The target was a transcription elongation factor GreA/GreB C-terminal domain-containing protein.

Target sequence: MKKEILDQLLSKVRTELASIIEASESAKSYVRDGDIKSDGKYDTRGIEAGYLAGAQERRVEELKLELQMIEEIPLREFSSDEEGAIGCLVDIEFNNQVRKYFVAPTAGGTLLKVGDETILVISTFSPIGDGVLGNKVGDEFELETPNETRLYKVQAIC

Starting minibinder: RRSSVVDAFREAIPQMPPGEGRRGLATFDAWLASGDNREPLDPETRAAFNVVQLATMRLLLRRQ

This is the structural model for those sequences.
């Protein structure tokens, strides 16, 4: 299960990275070929392409770091008496509903399907992910939102 | 309870090479004091934050 989770995350990031690199190269090519006027005195498409290329280059660097973090997630089994940690699968109860999460240093909010299971990736830097770290099966933690205080219970760790 | 992620983040900053990452996070204490806001403010600080995220992950993994 965890190997498939990691493989899906890697594939997703690699695919997005390839797409952004292609888009960035296309935008740079347009800027280098520059001030081609199409239908008037001024054409801002070269300026817009240059701005887009810069933003896409920053996004590429972010994705490269994300990829590296995913590659470094340990593939191992956790015993039920361990604390939540990077690379664990955790069942969390909220409002009498149990949901399965994968704890990772990035890619929070990613919804994965592995066989018949639905897994939500949560980042260690998110409130729920931070709450899981250092807690064991049977522990509870609270999160405050603008509307309410939410109580989460760790039901299983593997 | 004290967040182990925040502790590892603070420990990672001085272990980075001198330069961009360290300078961009010089105000990290102010970011933490602002109510545990984990979102970087500007592109340079975000890039530095992402680099420190990796170092923080590695520190957390060593404790596991």
């Amino acid at each position: 299960m965890k190997k498939e989770i990691l493989d899906q995350l890697l594939s997703k990031v690699r695919t997005e990275l390839a797409s952004i690199i292609e888009a960035s190269e296309s935008a740079k090519s347009y800027v280098r070929d520059g001030d081609i006027k199409s239908d008037g005195k001024y054409d801002t498409r070269g300026i817009e392409a240059g701005y887009l290329a810069g933003a896409q280059e920053r996004r590429v660097e972010e994705l490269k770091l994300e990829l590296q973090m995913i590659e470094e997630i340990p593939l191992r089994e956790f015993s039920s008496d361990e604390e939540g940690a990077i690379g664990c699968l955790v069942d969390i109860e909220f409002n009498n509903q149990v949901r399965k999460y994968f704890v990772a240093p990035t890619a929070g909010g990613t919804l994965l399907k592995v066989g018949d299971e639905t897994i939500l990736v949560i980042s260690t830097f998110s409130p729920i992910g931070d709450g899981v770290l250092g807690n064991k099966v049977g522990d509870e933690f609270e999160l405050e939102t603008p509307n309410e205080t939410r109580l989460y219970k760790v039901q299983a760790i593997c | 309870r004290r967040s182990s992620v925040v502790d590892a983040f603070r420990e990672a900053i001085p272990q980075m090479p001198p330069g961009e990452g360290r300078r961009g996070l010089a105000t990290f204490d102010a970011w933490l004091a602002s109510g545990d806001n984990r979102e970087p403010l500007d592109p340079e600080t975000r890039a530095a934050f992402n680099v420190v995220q990796l170092a923080t992950m590695r520190l957390l993994l060593r404790r596991q």

All structures and binding outcomes below were predicted by computation, not measured.

The first candidate carried Ala47Val in the binder's third helix, where alanine had made no stable target contact. Checked in silico, it looked like an upgrade and became the parent sequence. Val47 lay against target Arg58, Glu61 and Glu62, and binder Pro43 and Arg46 gained contacts with the same helix. Valine probably filled space beside the nonpolar stems of these charged side chains.

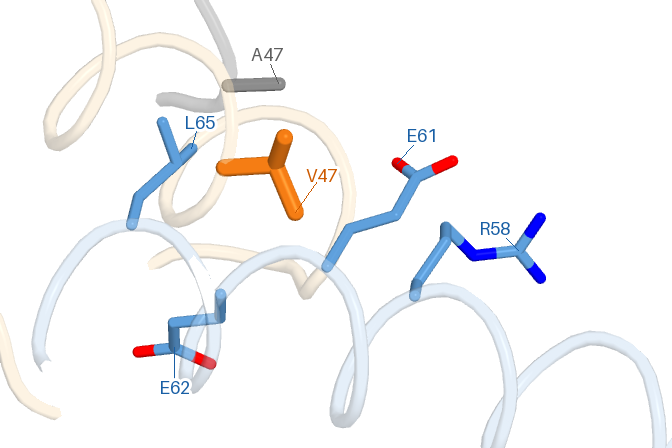
Ala47Val near target Arg58, Glu61, Glu62 and Leu65, with the old side chain gray, the new one orange and target residues blue. Here and below, any dashes link polar atoms that lie close in one sampled model; a bond that most other predictions lack is treated as absent in the text.

Ser4Arg, in the first helix, was paired with the loop mutation Asp36Trp. Ser4 had hydrogen-bonded to target Asp130, while Asp36 had grazed target Phe125. Bearing both substitutions, the binder was predicted to bind far more strongly, and both were kept. Arg4 retained a backbone bond to Asp130, formed a salt bridge with target Glu83 and touched Leu133 and Gly134. Trp36 covered target Phe125, Ser126, Pro127 and Asp130. Greater surface burial plausibly helped, although neither mutation was tested alone.

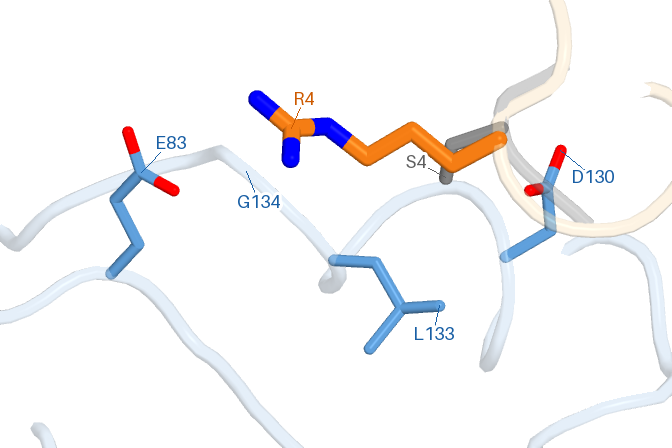
Ser4Arg with target Glu83, Asp130, Leu133 and Gly134.

Glu44Lys and Leu61Ala altered third-helix residues that had touched target Arg58 and the Pro74/Ile86 patch, respectively. This candidate was likely on par with the parent sequence, which was retained. Lys44 only brushed Arg58, Ala61 made no lasting contact, and binder Arg4 lost its salt bridge, suggesting that these interactions were dispensable.

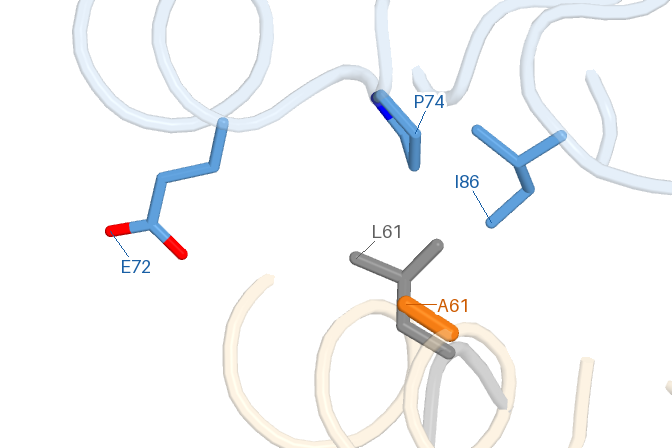
Leu61Ala with target Glu72, Pro74 and Ile86.

Trp31Ile replaced a second-helix residue that had rested on target Phe125. In silico it looked like a downgrade and was dropped. Ile31 made no stable contact, and binder Arg4 lost its backbone bond to target Asp130 and its contact with Leu133. The large indole probably supplied reach that isoleucine lacked.

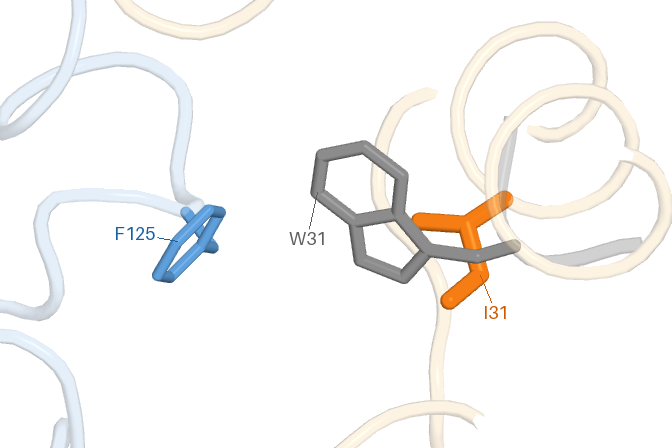
Trp31Ile beside target Phe125.

Met57Thr and Leu61Phe came together in the third helix. Met57 had contacted target Met69, Glu72, Ile73, Ile86 and Pro105, and Leu61 target Pro74 and Ile86. With these substitutions, predicted binding was essentially unchanged, and the parent sequence stood. Thr57 touched only Pro105, whereas Phe61 spanned Glu72, Ile73, Pro74 and Ile86, perhaps compensating for its smaller neighbor.

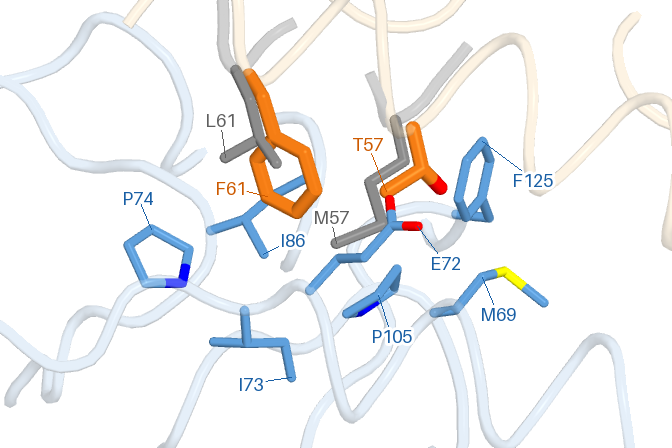
Met57Thr and Leu61Phe with target Met69, Glu72, Ile73, Pro74, Ile86 and Pro105.

Val51Phe and Leu61Lys changed the same helix, where Val51 had met target Leu65 and Leu61 the Pro74/Ile86 patch. The result was likely a poorer binder than the parent sequence and was set aside. Phe51 still met Leu65, while Lys61 kept Pro74, left Ile86 and hydrogen-bonded to the backbone of target Glu72. Either bulk at 51 or charge beside a nonpolar patch could have been responsible.

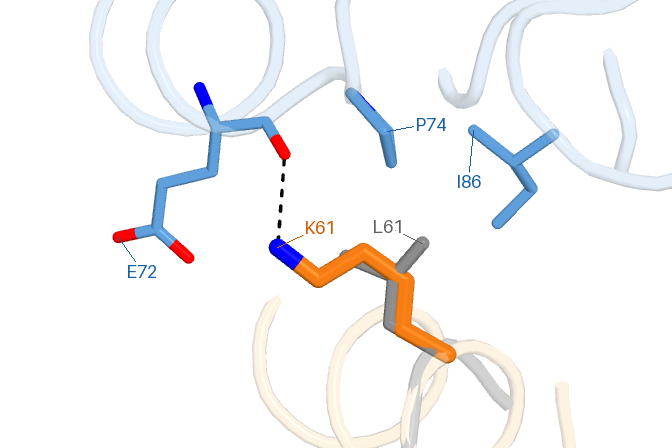
Leu61Lys with target Glu72, Pro74 and Ile86.

Arg38Pro replaced a loop residue that had formed a salt bridge with target Glu62. Checked computationally, it looked like a wash and was not adopted. Pro38 had no persistent target contact, so the bridge apparently contributed little, as is common for ion pairs open to water.

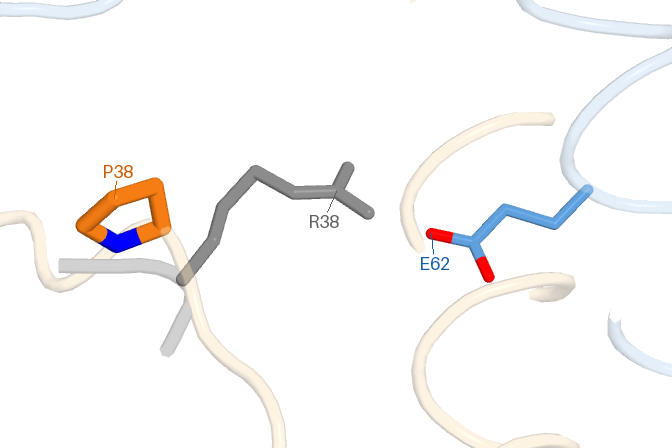
Arg38Pro near target Glu62.

Val5Ile was combined with Thr27Ala. Val5, in the first helix, had contacted target Thr124, Phe125 and Asp130, while Thr27, in the second, had no regular target partner. Bearing both mutations, the binder was predicted to bind more strongly and became the parent sequence. Ile5 kept valine's contacts and reached target Leu133, while Ala27 stayed off the interface. Binder Arg4 traded its salt bridge for a hydrogen bond to the Leu133 backbone. Isoleucine's extra carbon may have improved the fit, though alanine's preference for helices could also have helped.

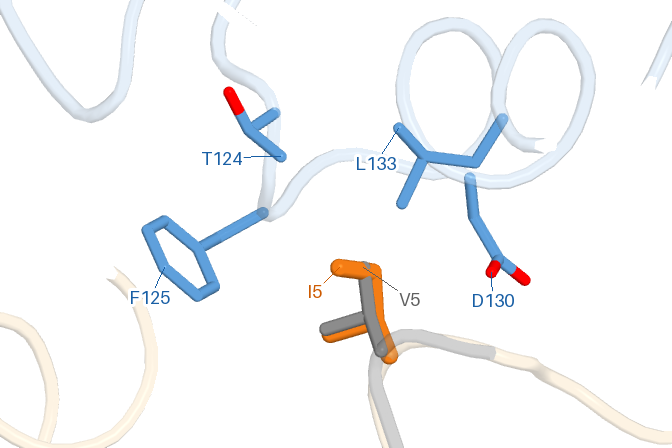
Val5Ile with target Thr124, Phe125, Asp130 and Leu133.

Phe9His, in the first helix, and Glu44His replaced residues lying against target Phe125 and Arg58, respectively. This candidate was likely poorer than the parent sequence and was discarded. His9 still touched Phe125, His44 scarcely reached Arg58, and binder Arg4 lost its bond to target Leu133. A polar ring may have suited Phe125 less well, but the two effects were not separated.

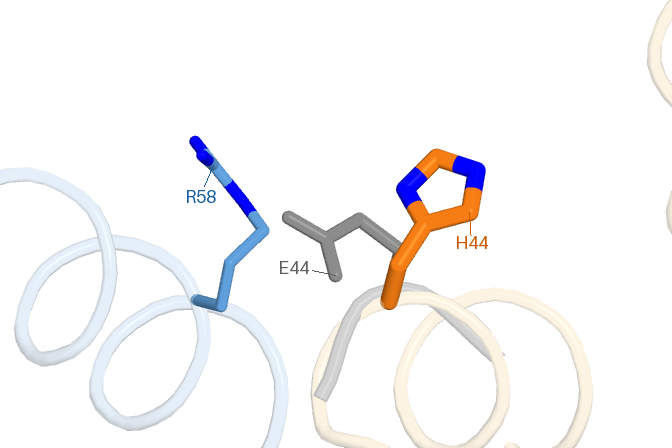
Glu44His beside target Arg58.

Ile5Tyr was paired with Gln53Tyr. Ile5 had nestled among target Thr124, Phe125, Asp130 and Leu133, while third-helix Gln53 had touched target Met69 and Phe125 and bonded to the Pro105 backbone. In silico the pair looked like a large downgrade and was rejected. Tyr5 kept only Phe125 and its backbone bond to Asp130. Tyr53 added a hydrogen bond to Thr124, but binder Val51 and Thr56 lost their contacts. One or both rings may have crowded the region around Phe125.

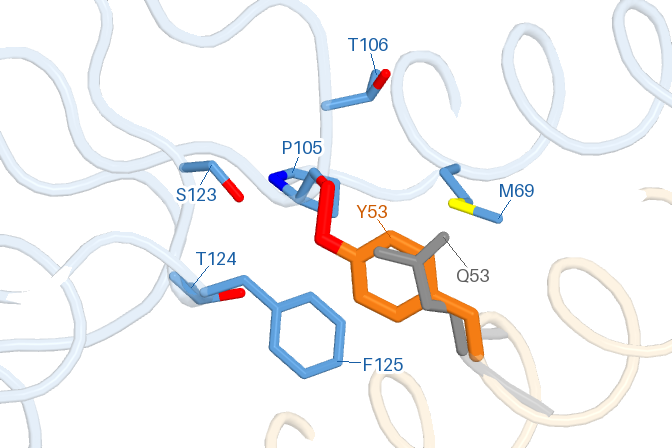
Gln53Tyr with target Met69, Pro105, Thr124 and Phe125.

Arg38Asn and Met57Tyr replaced the partner of target Glu62 and the methionine amid target Met69, Ile86 and Pro105. So substituted, the binder had about the same predicted affinity, and the parent sequence remained. Asn38 only skimmed Glu62. Tyr57 kept most of methionine's contacts, reached target Phe125 and hydrogen-bonded to the backbones of Met69, Glu72 and Ile73. Binder Leu60 and Gln64 gained contacts while Val51 and Leu54 lost some, so the changes may have balanced.

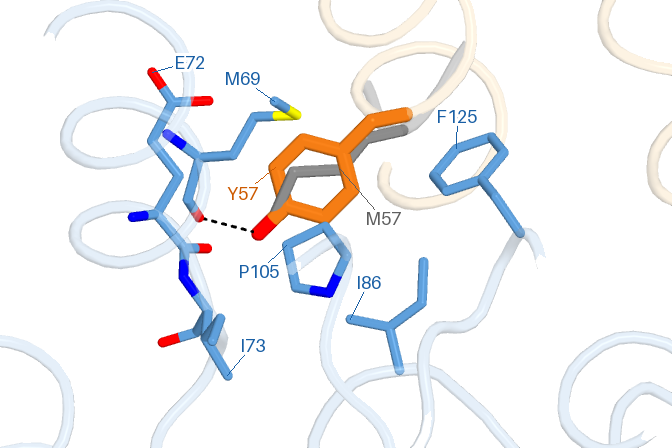
Met57Tyr with target Met69, Glu72, Ile73, Ile86, Pro105 and Phe125.

Ile5Leu exchanged the side chain among target Thr124, Phe125, Asp130 and Leu133 for its isomer. This gave what was likely a poorer binder, and isoleucine stayed. Leu5 lost Thr124 and Leu133, and other contacts rearranged, with binder Phe28 meeting Phe125 as binder Phe9 left it. Since size and hydrophobicity were nearly unchanged, the position of the branch probably mattered.

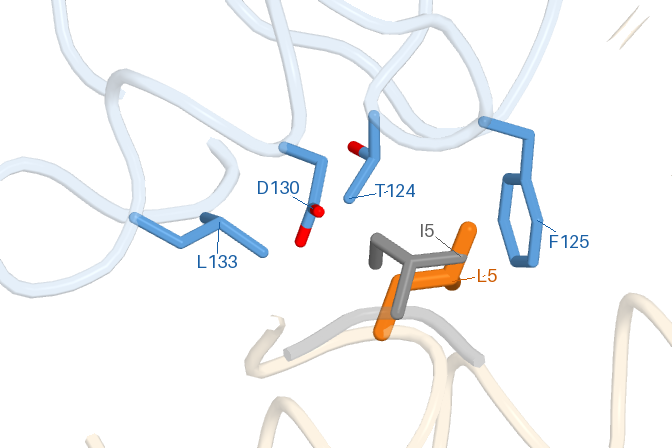
Ile5Leu with target Thr124, Phe125, Asp130 and Leu133.

Ile5His changed the same site, alongside Ser3Ala in the preceding loop, where serine had hydrogen-bonded to target Asp130. Checked in silico, the candidate looked like a large downgrade and was dropped. Ala3 lost that bond. His5 bonded to target Thr124 but no longer lay against Asp130 or Leu133, and binder Thr56 left target Phe125. New polar contacts apparently could not offset the lost packing, the lost serine bond, or both.

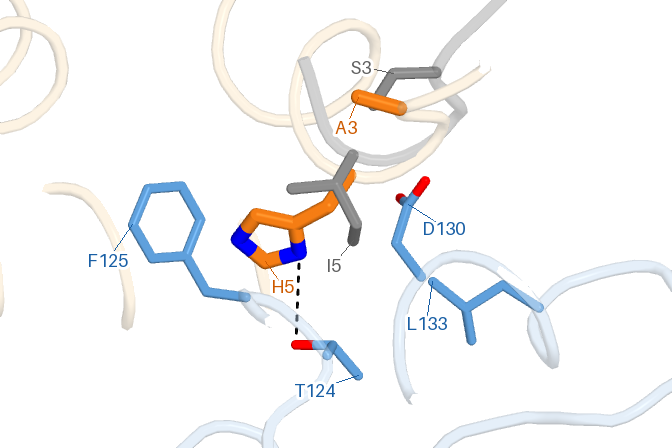
Ile5His and Ser3Ala with target Thr124, Phe125, Asp130 and Leu133.

Arg4Asn and Phe9Leu altered the first helix, where Arg4 had engaged target Asp130, Leu133 and Gly134, and Phe9 target Phe125. Bearing both, the binder was expected to bind with similar strength, and neither was kept. Asn4 preserved both of arginine's hydrogen bonds and Leu9 still met Phe125, suggesting that a nonpolar side chain at 9 could serve without being aromatic.

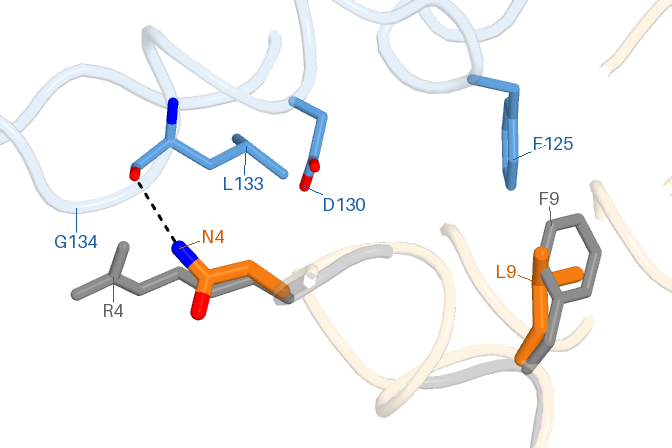
Arg4Asn and Phe9Leu with target Phe125, Asp130, Leu133 and Gly134.

Arg4Pro alone replaced the residue hydrogen-bonded to target Asp130 and Leu133. It was likely on par with the parent sequence, which stood. Pro4, lacking a backbone amide hydrogen and a polar side chain, made neither bond but still touched Leu133. Those bonds were perhaps minor, or offset by proline's good fit at the start of a helix.

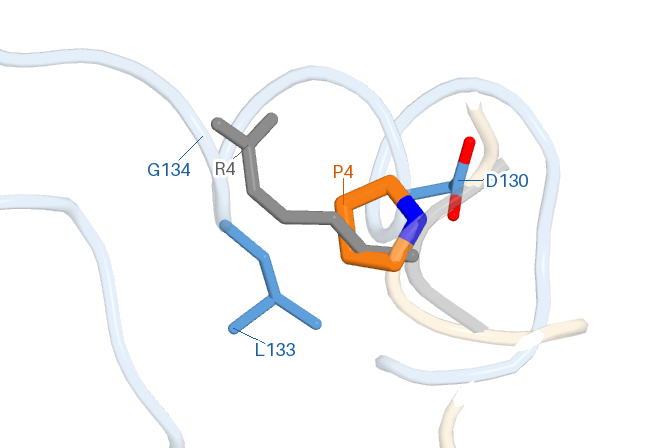
Arg4Pro with target Asp130, Leu133 and Gly134.

Met57Gln placed an amide where methionine had contacted target Met69, Glu72, Ile73, Ile86 and Pro105. In silico it looked like a wash and was not adopted. Gln57 retained Met69, Ile86 and Pro105 and bonded to the Met69 backbone, its similar length probably letting it stand in for methionine.

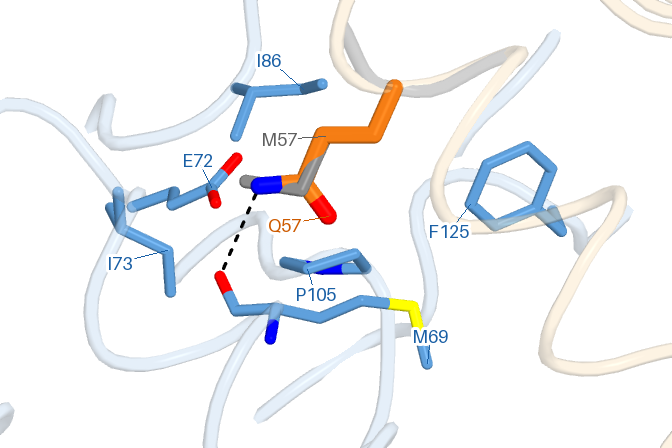
Met57Gln with target Met69, Glu72, Ile73, Ile86 and Pro105.

The best design overall carried Ser4Arg, Val5Ile, Thr27Ala, Asp36Trp and Ala47Val. It was predicted to bind far better than the start, with a confidently modelled interface.

Final sequence: RRSRIVDAFREAIPQMPPGEGRRGLAAFDAWLASGWNREPLDPETRVAFNVVQLATMRLLLRRQ

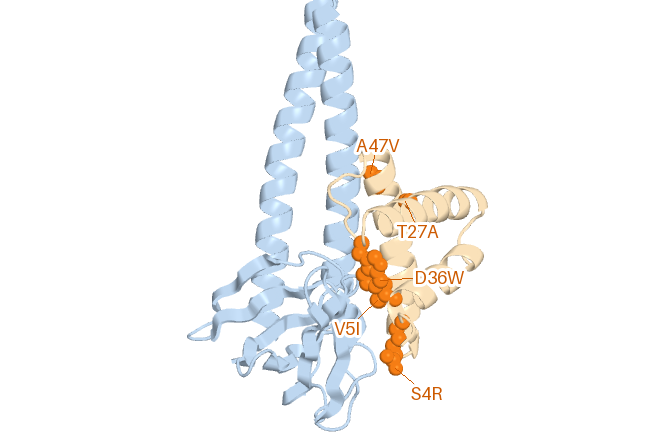
The final complex, with the target pale blue, the binder pale orange and side chains that differ from the start as orange spheres.

The predictions favored a binder that surrounded target Phe125 and its neighbors with well-fitted nonpolar side chains: isoleucine at binder position 5, phenylalanine or leucine at 9, and tryptophan at 31 and probably 36, with Ser3 bonding to target Asp130. Along the target helix, they favored valine over alanine at binder position 47, while binder Asn50, Val51, Gln53 and Leu54 covered the stretch around target Leu65 and Met69. Binder positions 4, 38 and 57 accepted varied chemistry, and the salt bridges tested appeared expendable. The predictions disfavored leucine at 5 and isoleucine at 31. On evidence from paired mutations only, they also argued against tyrosine or histidine at 5, alanine at 3, histidine at 9 or 44, aromatic bulk at 51 or 53, and lysine at 61.